# Shaping a nanobody against a staphylococcal DUF2922 protein

The target is a DUF2922 domain-containing protein from Staphylococcus: MSQTLELIFNDAVNKAIKLPLPKIEHFVNESAVKEGMTKIIDLDILRPKSGIPTSIHSAQIIDKSTKLIFEN

The starting binder is a nanobody (VHH): QVQLVESGGGMVQPGGSLRLSCAASGFTEPPSLMSWVRRAPGKGPEWVSTINVRSGRTNYADSVKGRFTISRDNAKNTLYLQMNSLKPEDTALYYCAASYTLTGTQHWGQGTQVTVSS

The predicted pose of the binder on its target:
Amino acid sequence: MSQTLELIFNDAVNKAIKLPLPKIEHFVNESAVKEGMTKIIDLDILRPKSGIPTSIHSAQIIDKSTKLIFEN
Amino acid sequence: QVQLVESGGGMVQPGGSLRLSCAASGFTEPPSLMSWVRRAPGKGPEWVSTINVRSGRTNYADSVKGRFTISRDNAKNTLYLQMNSLKPEDTALYYCAASYTLTGTQHWGQGTQVTVSS
């Protein structure tokens, strides 16, 4: 099982900026995620080509599983 | 209520300079970030520059980096954009925006027109 925490920010013109954090083992606390996202904006570490994040929008866990059908 | 009023726009020849101002009032809490956004004729909004109110860190779109300087006078609650080496493609309506990182609340001014033509 591989879980990715995807953080979604808005920039100044309301375009979405996505930051995937792969290989998350556990459920994450909403309050801690919001605090971390705010800190990411304040530390100014995301430099997308067309803009920078100005606010937090959402976060989601993407859970992937793979079933092997055949292998020679 | 929150008001942002831009000024300092005008007409200028290519290579010229302008300084935009944005007078801010009515905040109950200071915004997290302040930005300049522009809208050229027939185009959607384009981010220009942002300053973090607490840290003073600045960021610029690649198209204006090295030519424009964003700054803020905390005592006067005024945001500035010094625009040098202006090009015809800088022609646009320039808006001041204030943003709150946690809520996504955003305030906009009415814009000030900048026209760069030979």

The site spans a target helix around Ile41, the following loop and strand from Asp44 to Ile56, and a turn at Ala12 and Val13. The nanobody's CDR3 meets the helix, strand and turn, CDR2 faces the loop, and CDR1 touches the strand. Framework residues cover the target's Val13, Gly51 and Ile52. Numbering is sequential along each chain, without an antibody scheme.

Every structure and every effect on binding here comes from computation rather than measurement. Each mutant is compared with the parent, the best design so far.

## CDR3 at the turn, CDR2 along the loop

What does Q106F do in CDR3? The mutant underperforms badly in silico. The parent's Gln106 hydrogen-bonds to the backbone of target Ala12, which phenylalanine's ring cannot do. Losing that bond is a plausible cause, though the mutant has no reliable modelled pose.

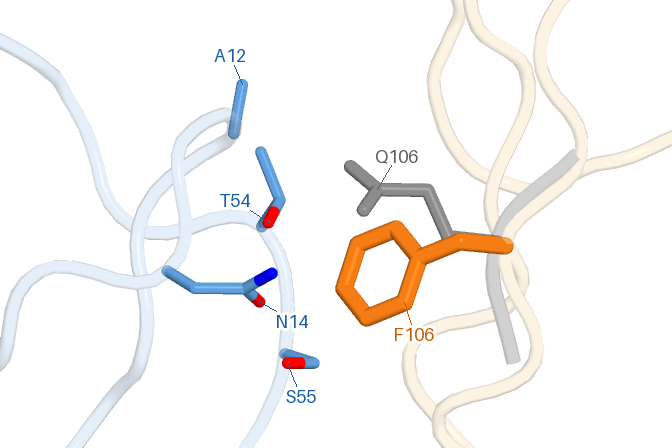
Q106F laid onto the parent's pose, with the old side chain gray, the new one orange, and target Ala12, Asn14, Thr54 and Ser55 blue. Dashes in these pictures mark polar contacts in a single prediction; a bond that most other predictions lack is treated as absent in the text.

How does Q106Y compare? It underperforms the parent in silico, and its placement is uncertain. Tyrosine can donate a hydrogen bond, but its rigid ring may hold the hydroxyl too far from where glutamine meets target Ala12.

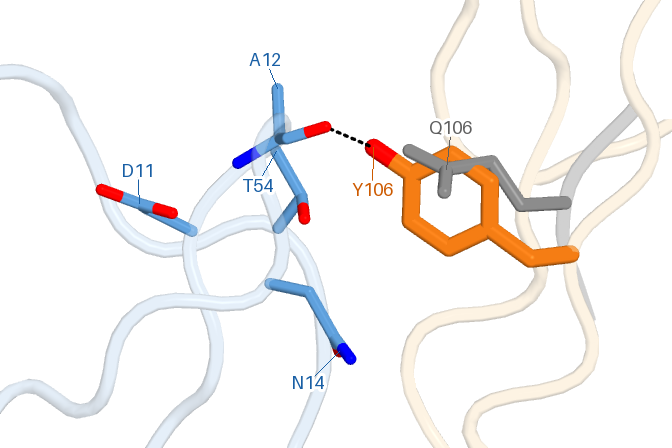
Q106Y with target Asp11, Ala12, Asn14 and Thr54.

What about R57F+L102S, in CDR2 and CDR3? The pair underperforms in silico. In the parent, Arg57 lies against target Asp44 and Leu102 against target Lys34. The edits remove a positive charge near an acid and shrink a hydrophobic side chain, but the pose is unresolved and neither can be blamed alone.

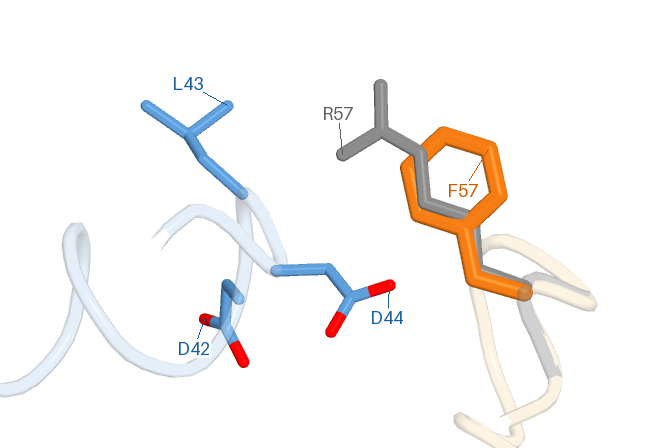
R57F with target Asp42, Leu43 and Asp44.

How does Q106I fare? In silico, it underperforms by a wide margin. No dependable pose emerges, but branched, nonpolar isoleucine cannot replace the side-chain bond to target Ala12.

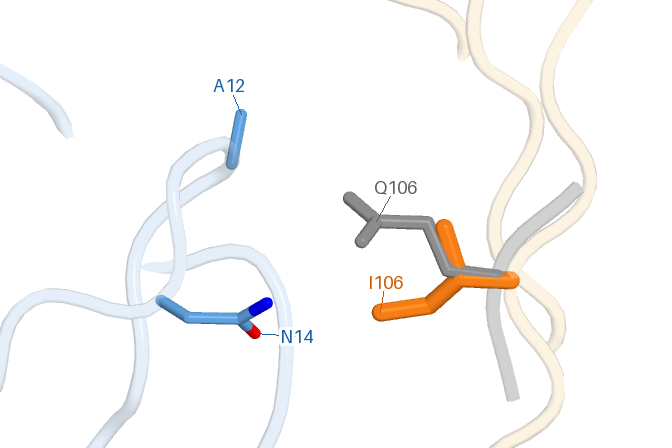
Q106I laid onto the parent's pose, with target Ala12 and Asn14.

What happens with N52D in CDR2? It underperforms severely in silico. The parent's Asn52 only grazes target Asp42. Aspartate keeps roughly the same shape but adds a negative charge, so repulsion is a reasonable guess, with no trustworthy pose to confirm it.

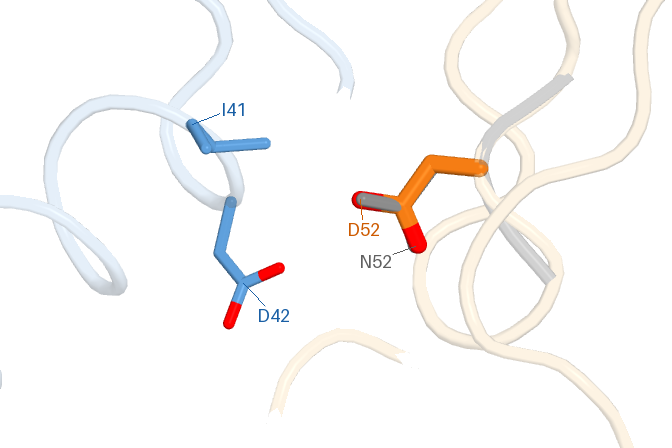
N52D laid onto the parent's pose, with target Ile41 and Asp42.

Does T58I, also in CDR2, make a difference? It runs about level with the parent in silico and is not kept. Neither side chain holds a steady contact with the target. A salt bridge appears between binder Arg54 and target Asp42, without evident benefit.

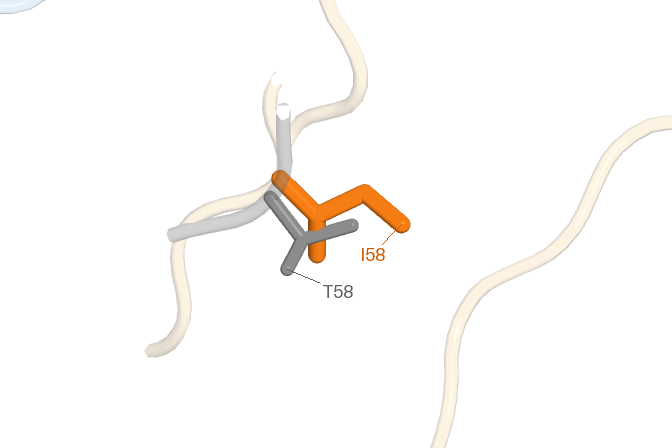
T58I, with no target residue close enough to be drawn.

What comes of N52I+T101H? This mutant greatly underperforms in silico and cannot be placed with confidence. The parent's Thr101, in CDR3, rests on target Ile41 and shares a backbone hydrogen bond with target Ile56. Histidine might disturb that fit, or isoleucine might sit poorly beside target Asp42.

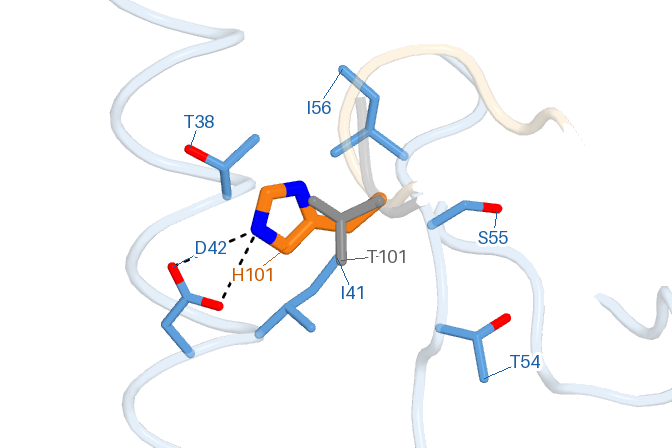
T101H with target Thr38, Ile41, Asp42, Thr54, Ser55 and Ile56.

And Q106L? It underperforms heavily in silico, with no settled pose. Leucine is close to glutamine in size, which suggests that polarity matters beside target Ala12.

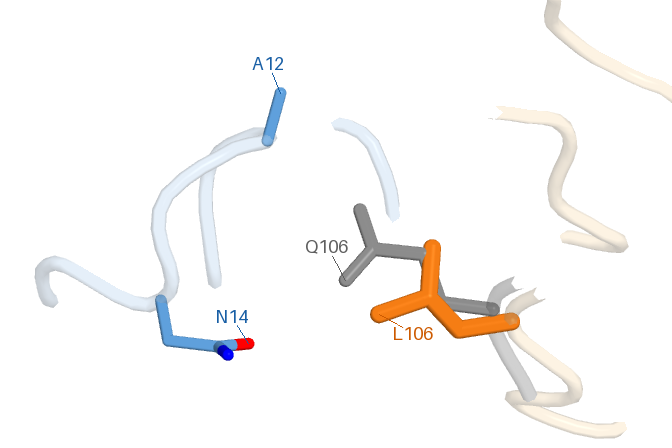
Q106L laid onto the parent's pose, with target Ala12 and Asn14.

## The helix and the surrounding polar contacts

What does T101K do? It outperforms the starting design in silico and becomes the parent. Lys101 retains the contact with target Ile41 and the backbone bond to Ile56, while reaching Thr38 and forming a salt bridge with Asp42. A long chain with a positive tip appears to suit this helix, where a hydrophobic residue adjoins an acid.

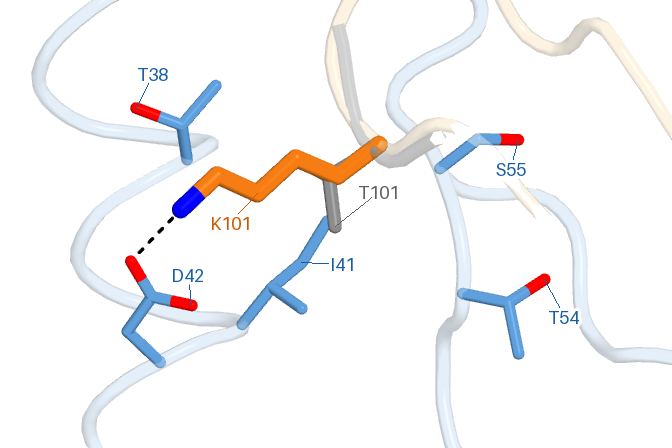
T101K with target Thr38, Ile41, Asp42, Thr54 and Ser55.

How does N59I play out in CDR2? The mutant underperforms sharply in silico. Asn59 hydrogen-bonds to target Asp44 and leans on Ile52. Isoleucine touches both, along with target Arg47, but loses the bond. Nonpolar contact seems a poor substitute among these charged residues.

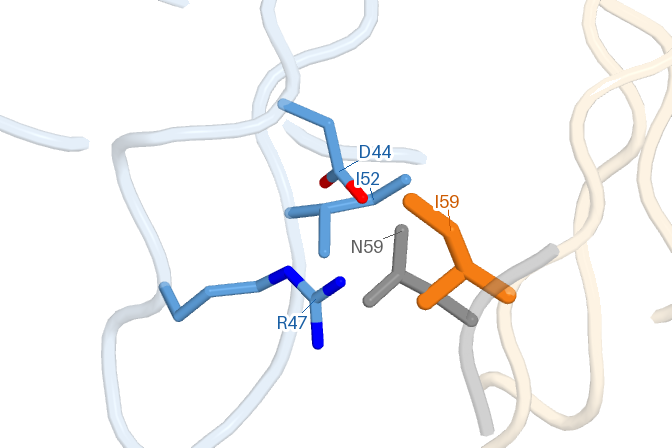
N59I with target Asp44, Arg47 and Ile52.

Where does Q106T land? It underperforms in silico. The bond to target Ala12 disappears, and Thr106 makes no lasting contact. Threonine is polar but probably too short to span the gap.

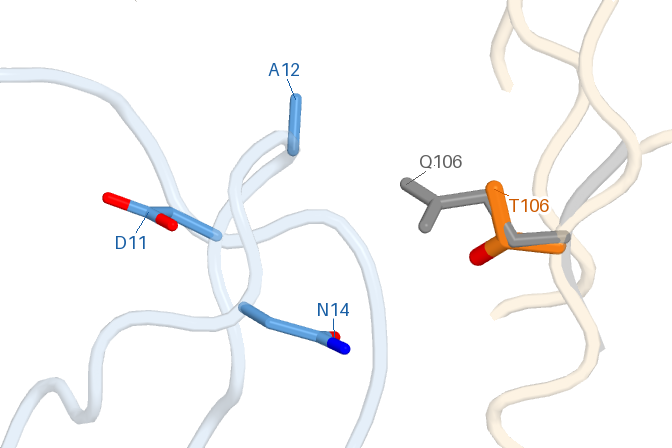
Q106T with target Asp11, Ala12 and Asn14.

What is the effect of S35Y in CDR1? In silico, it underperforms the parent. Ser35 scarcely reaches target Ala12 and Thr54, whereas tyrosine settles against both. Binder Trp47 also gains contact with Ala12, while binder Ser99 and Gln106 gain hydrogen bonds to the target's Thr54 backbone and Asn14, respectively. These added contacts do not explain the result.

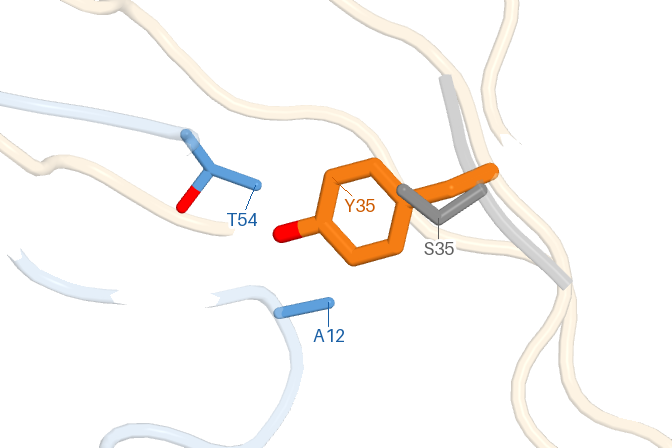
S35Y with target Ala12 and Thr54.

## CDR3 and CDR1 across the helix and strand

What does S99Q+L102W bring to CDR3? The combination underperforms in silico. Both positions go from glancing to closer contact: Gln99 meets target Thr54, and Trp102 covers target Thr38, Ile41 and Asp42 while forming a backbone bond with Ile56.

Binder Asn52 and Arg54 gain bonds to Asp42, and binder Thr103 reaches Ile56. However, Lys101 loses its salt bridge and its packing against Thr38 and Asp42. Tryptophan may be displacing the lysine, although the two edits are not tested separately.

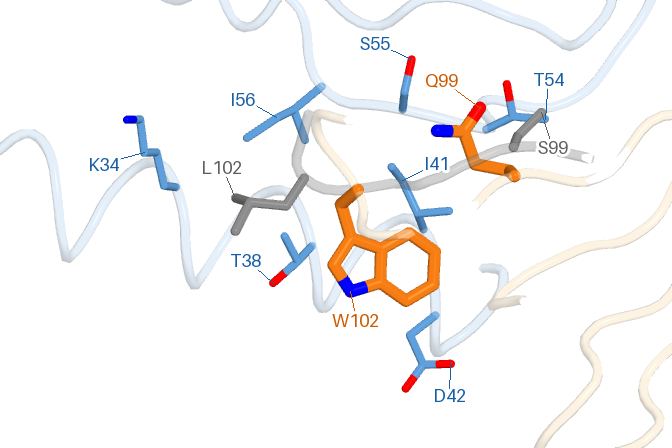
S99Q+L102W with target Lys34, Thr38, Ile41, Asp42, Thr54, Ser55 and Ile56.

How does K101R compare with the parent? It underperforms in silico. Arginine touches the same target helix residues, keeping the Asp42 salt bridge and the Ile56 backbone bond, so the contacts leave the difference unexplained.

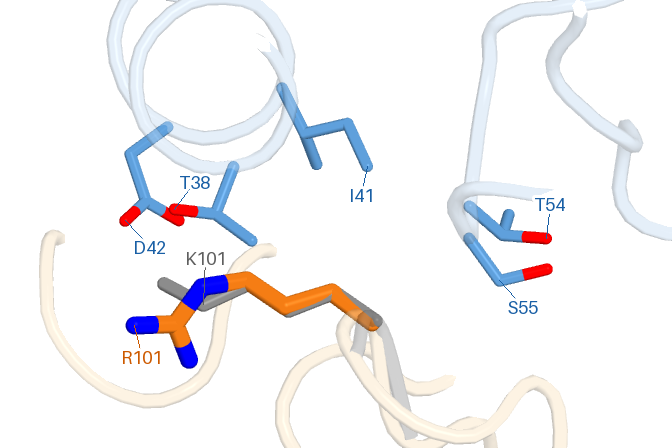
K101R with target Thr38, Ile41, Asp42, Thr54 and Ser55.

What follows from L33F+L102R? This mutant outperforms the parent in silico, and both edits are carried forward. In CDR1, Phe33 sits against target Ile41 and Thr54, as leucine did. Where Leu102 only brushed the target, Arg102 lies along Thr38 and forms a salt bridge with Glu35. The broader ring, the new charge pair or both could be responsible.

Elsewhere, binder Gln106 gains a hydrogen bond to target Asn14, and binder Arg57 comes near the like charge of target Arg47. Binder Asn52 loses a hydrogen bond to target Asp42, while Lys101 gives up packing against Thr38 and Asp42 but keeps its salt bridge.

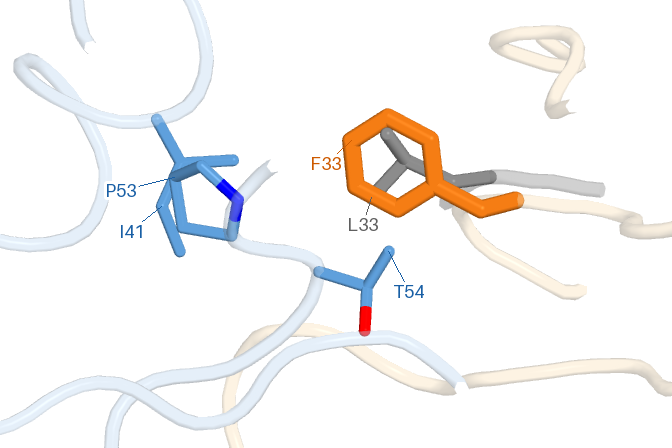
L33F with target Ile41, Pro53 and Thr54.

How does Y100D+Q106V fare? It underperforms drastically in silico, with no reliable pose. Valine cannot supply Gln106's bonds to target Ala12 and Asn14, and aspartate puts a charge where Tyr100 skimmed target Thr54 and Ser55. Either edit could contribute.

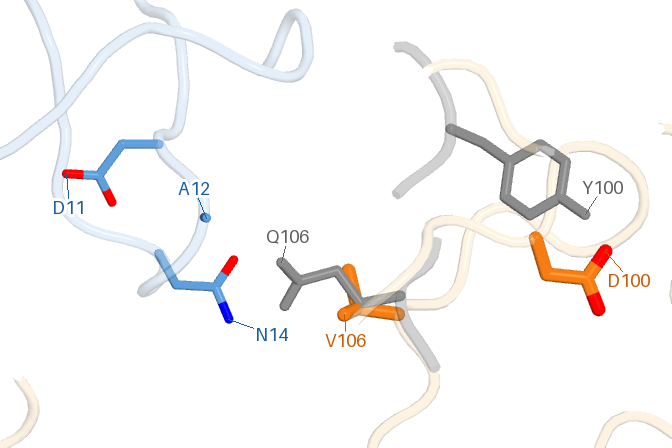
Y100D+Q106V laid onto the parent's pose, with target Asp11, Ala12 and Asn14.

What does K101R do with Phe33 and Arg102 in place? It underperforms this parent in silico too. Arginine preserves the bonds to target Asp42 and Ile56 and adds contact with Thr38, so again the contacts offer no explanation.

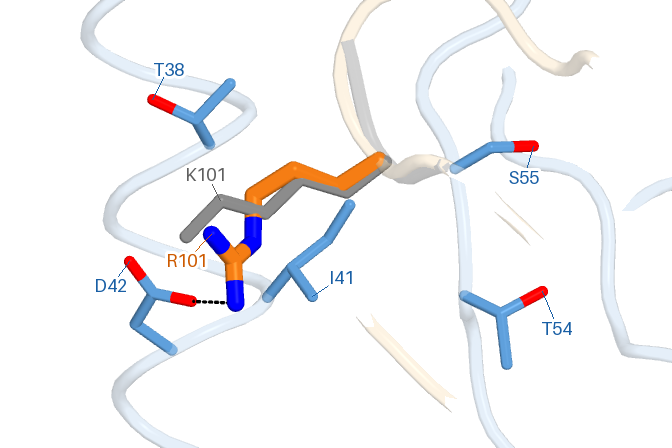
K101R with target Thr38, Ile41, Asp42, Thr54 and Ser55.

## The whole interface

The best design carries L33F+T101K+L102R and far outperforms the start in silico, with a moderately confident predicted interface: QVQLVESGGGMVQPGGSLRLSCAASGFTEPPSFMSWVRRAPGKGPEWVSTINVRSGRTNYADSVKGRFTISRDNAKNTLYLQMNSLKPEDTALYYCAASYKRTGTQHWGQGTQVTVSS

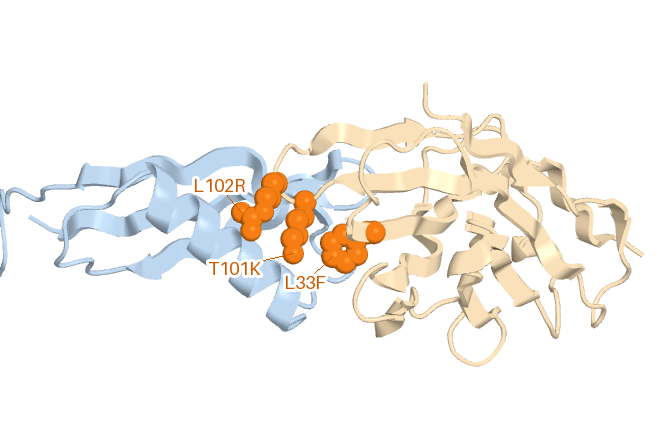
The final complex, with the target pale blue, the binder pale orange, and the side chains changed by L33F+T101K+L102R as orange spheres.

The predictions favor positive CDR3 side chains facing the target's helix acids. Lysine at 101 pairs with Asp42 and is preferred over arginine, while its backbone bonds to target Ile56. Arginine at 102, paired with target Glu35, is favored together with phenylalanine at 33 over target Ile41 and Thr54.

They also favor keeping the binder's amides: Gln106 for the target's Ala12 backbone and Asn14, and Asn59 for its Asp44 and Arg47. Binder Val37 and Pro45 cover target Val13, and binder Trp47 and Thr50 cover target Ile52, though alternatives there are untested.

The modelled results argue against nonpolar replacements at binder positions 59 and 106, tyrosine or threonine at 106, an acid at 52, and tyrosine at 35. On this surface, extra contact alone is a poor guide to predicted binding.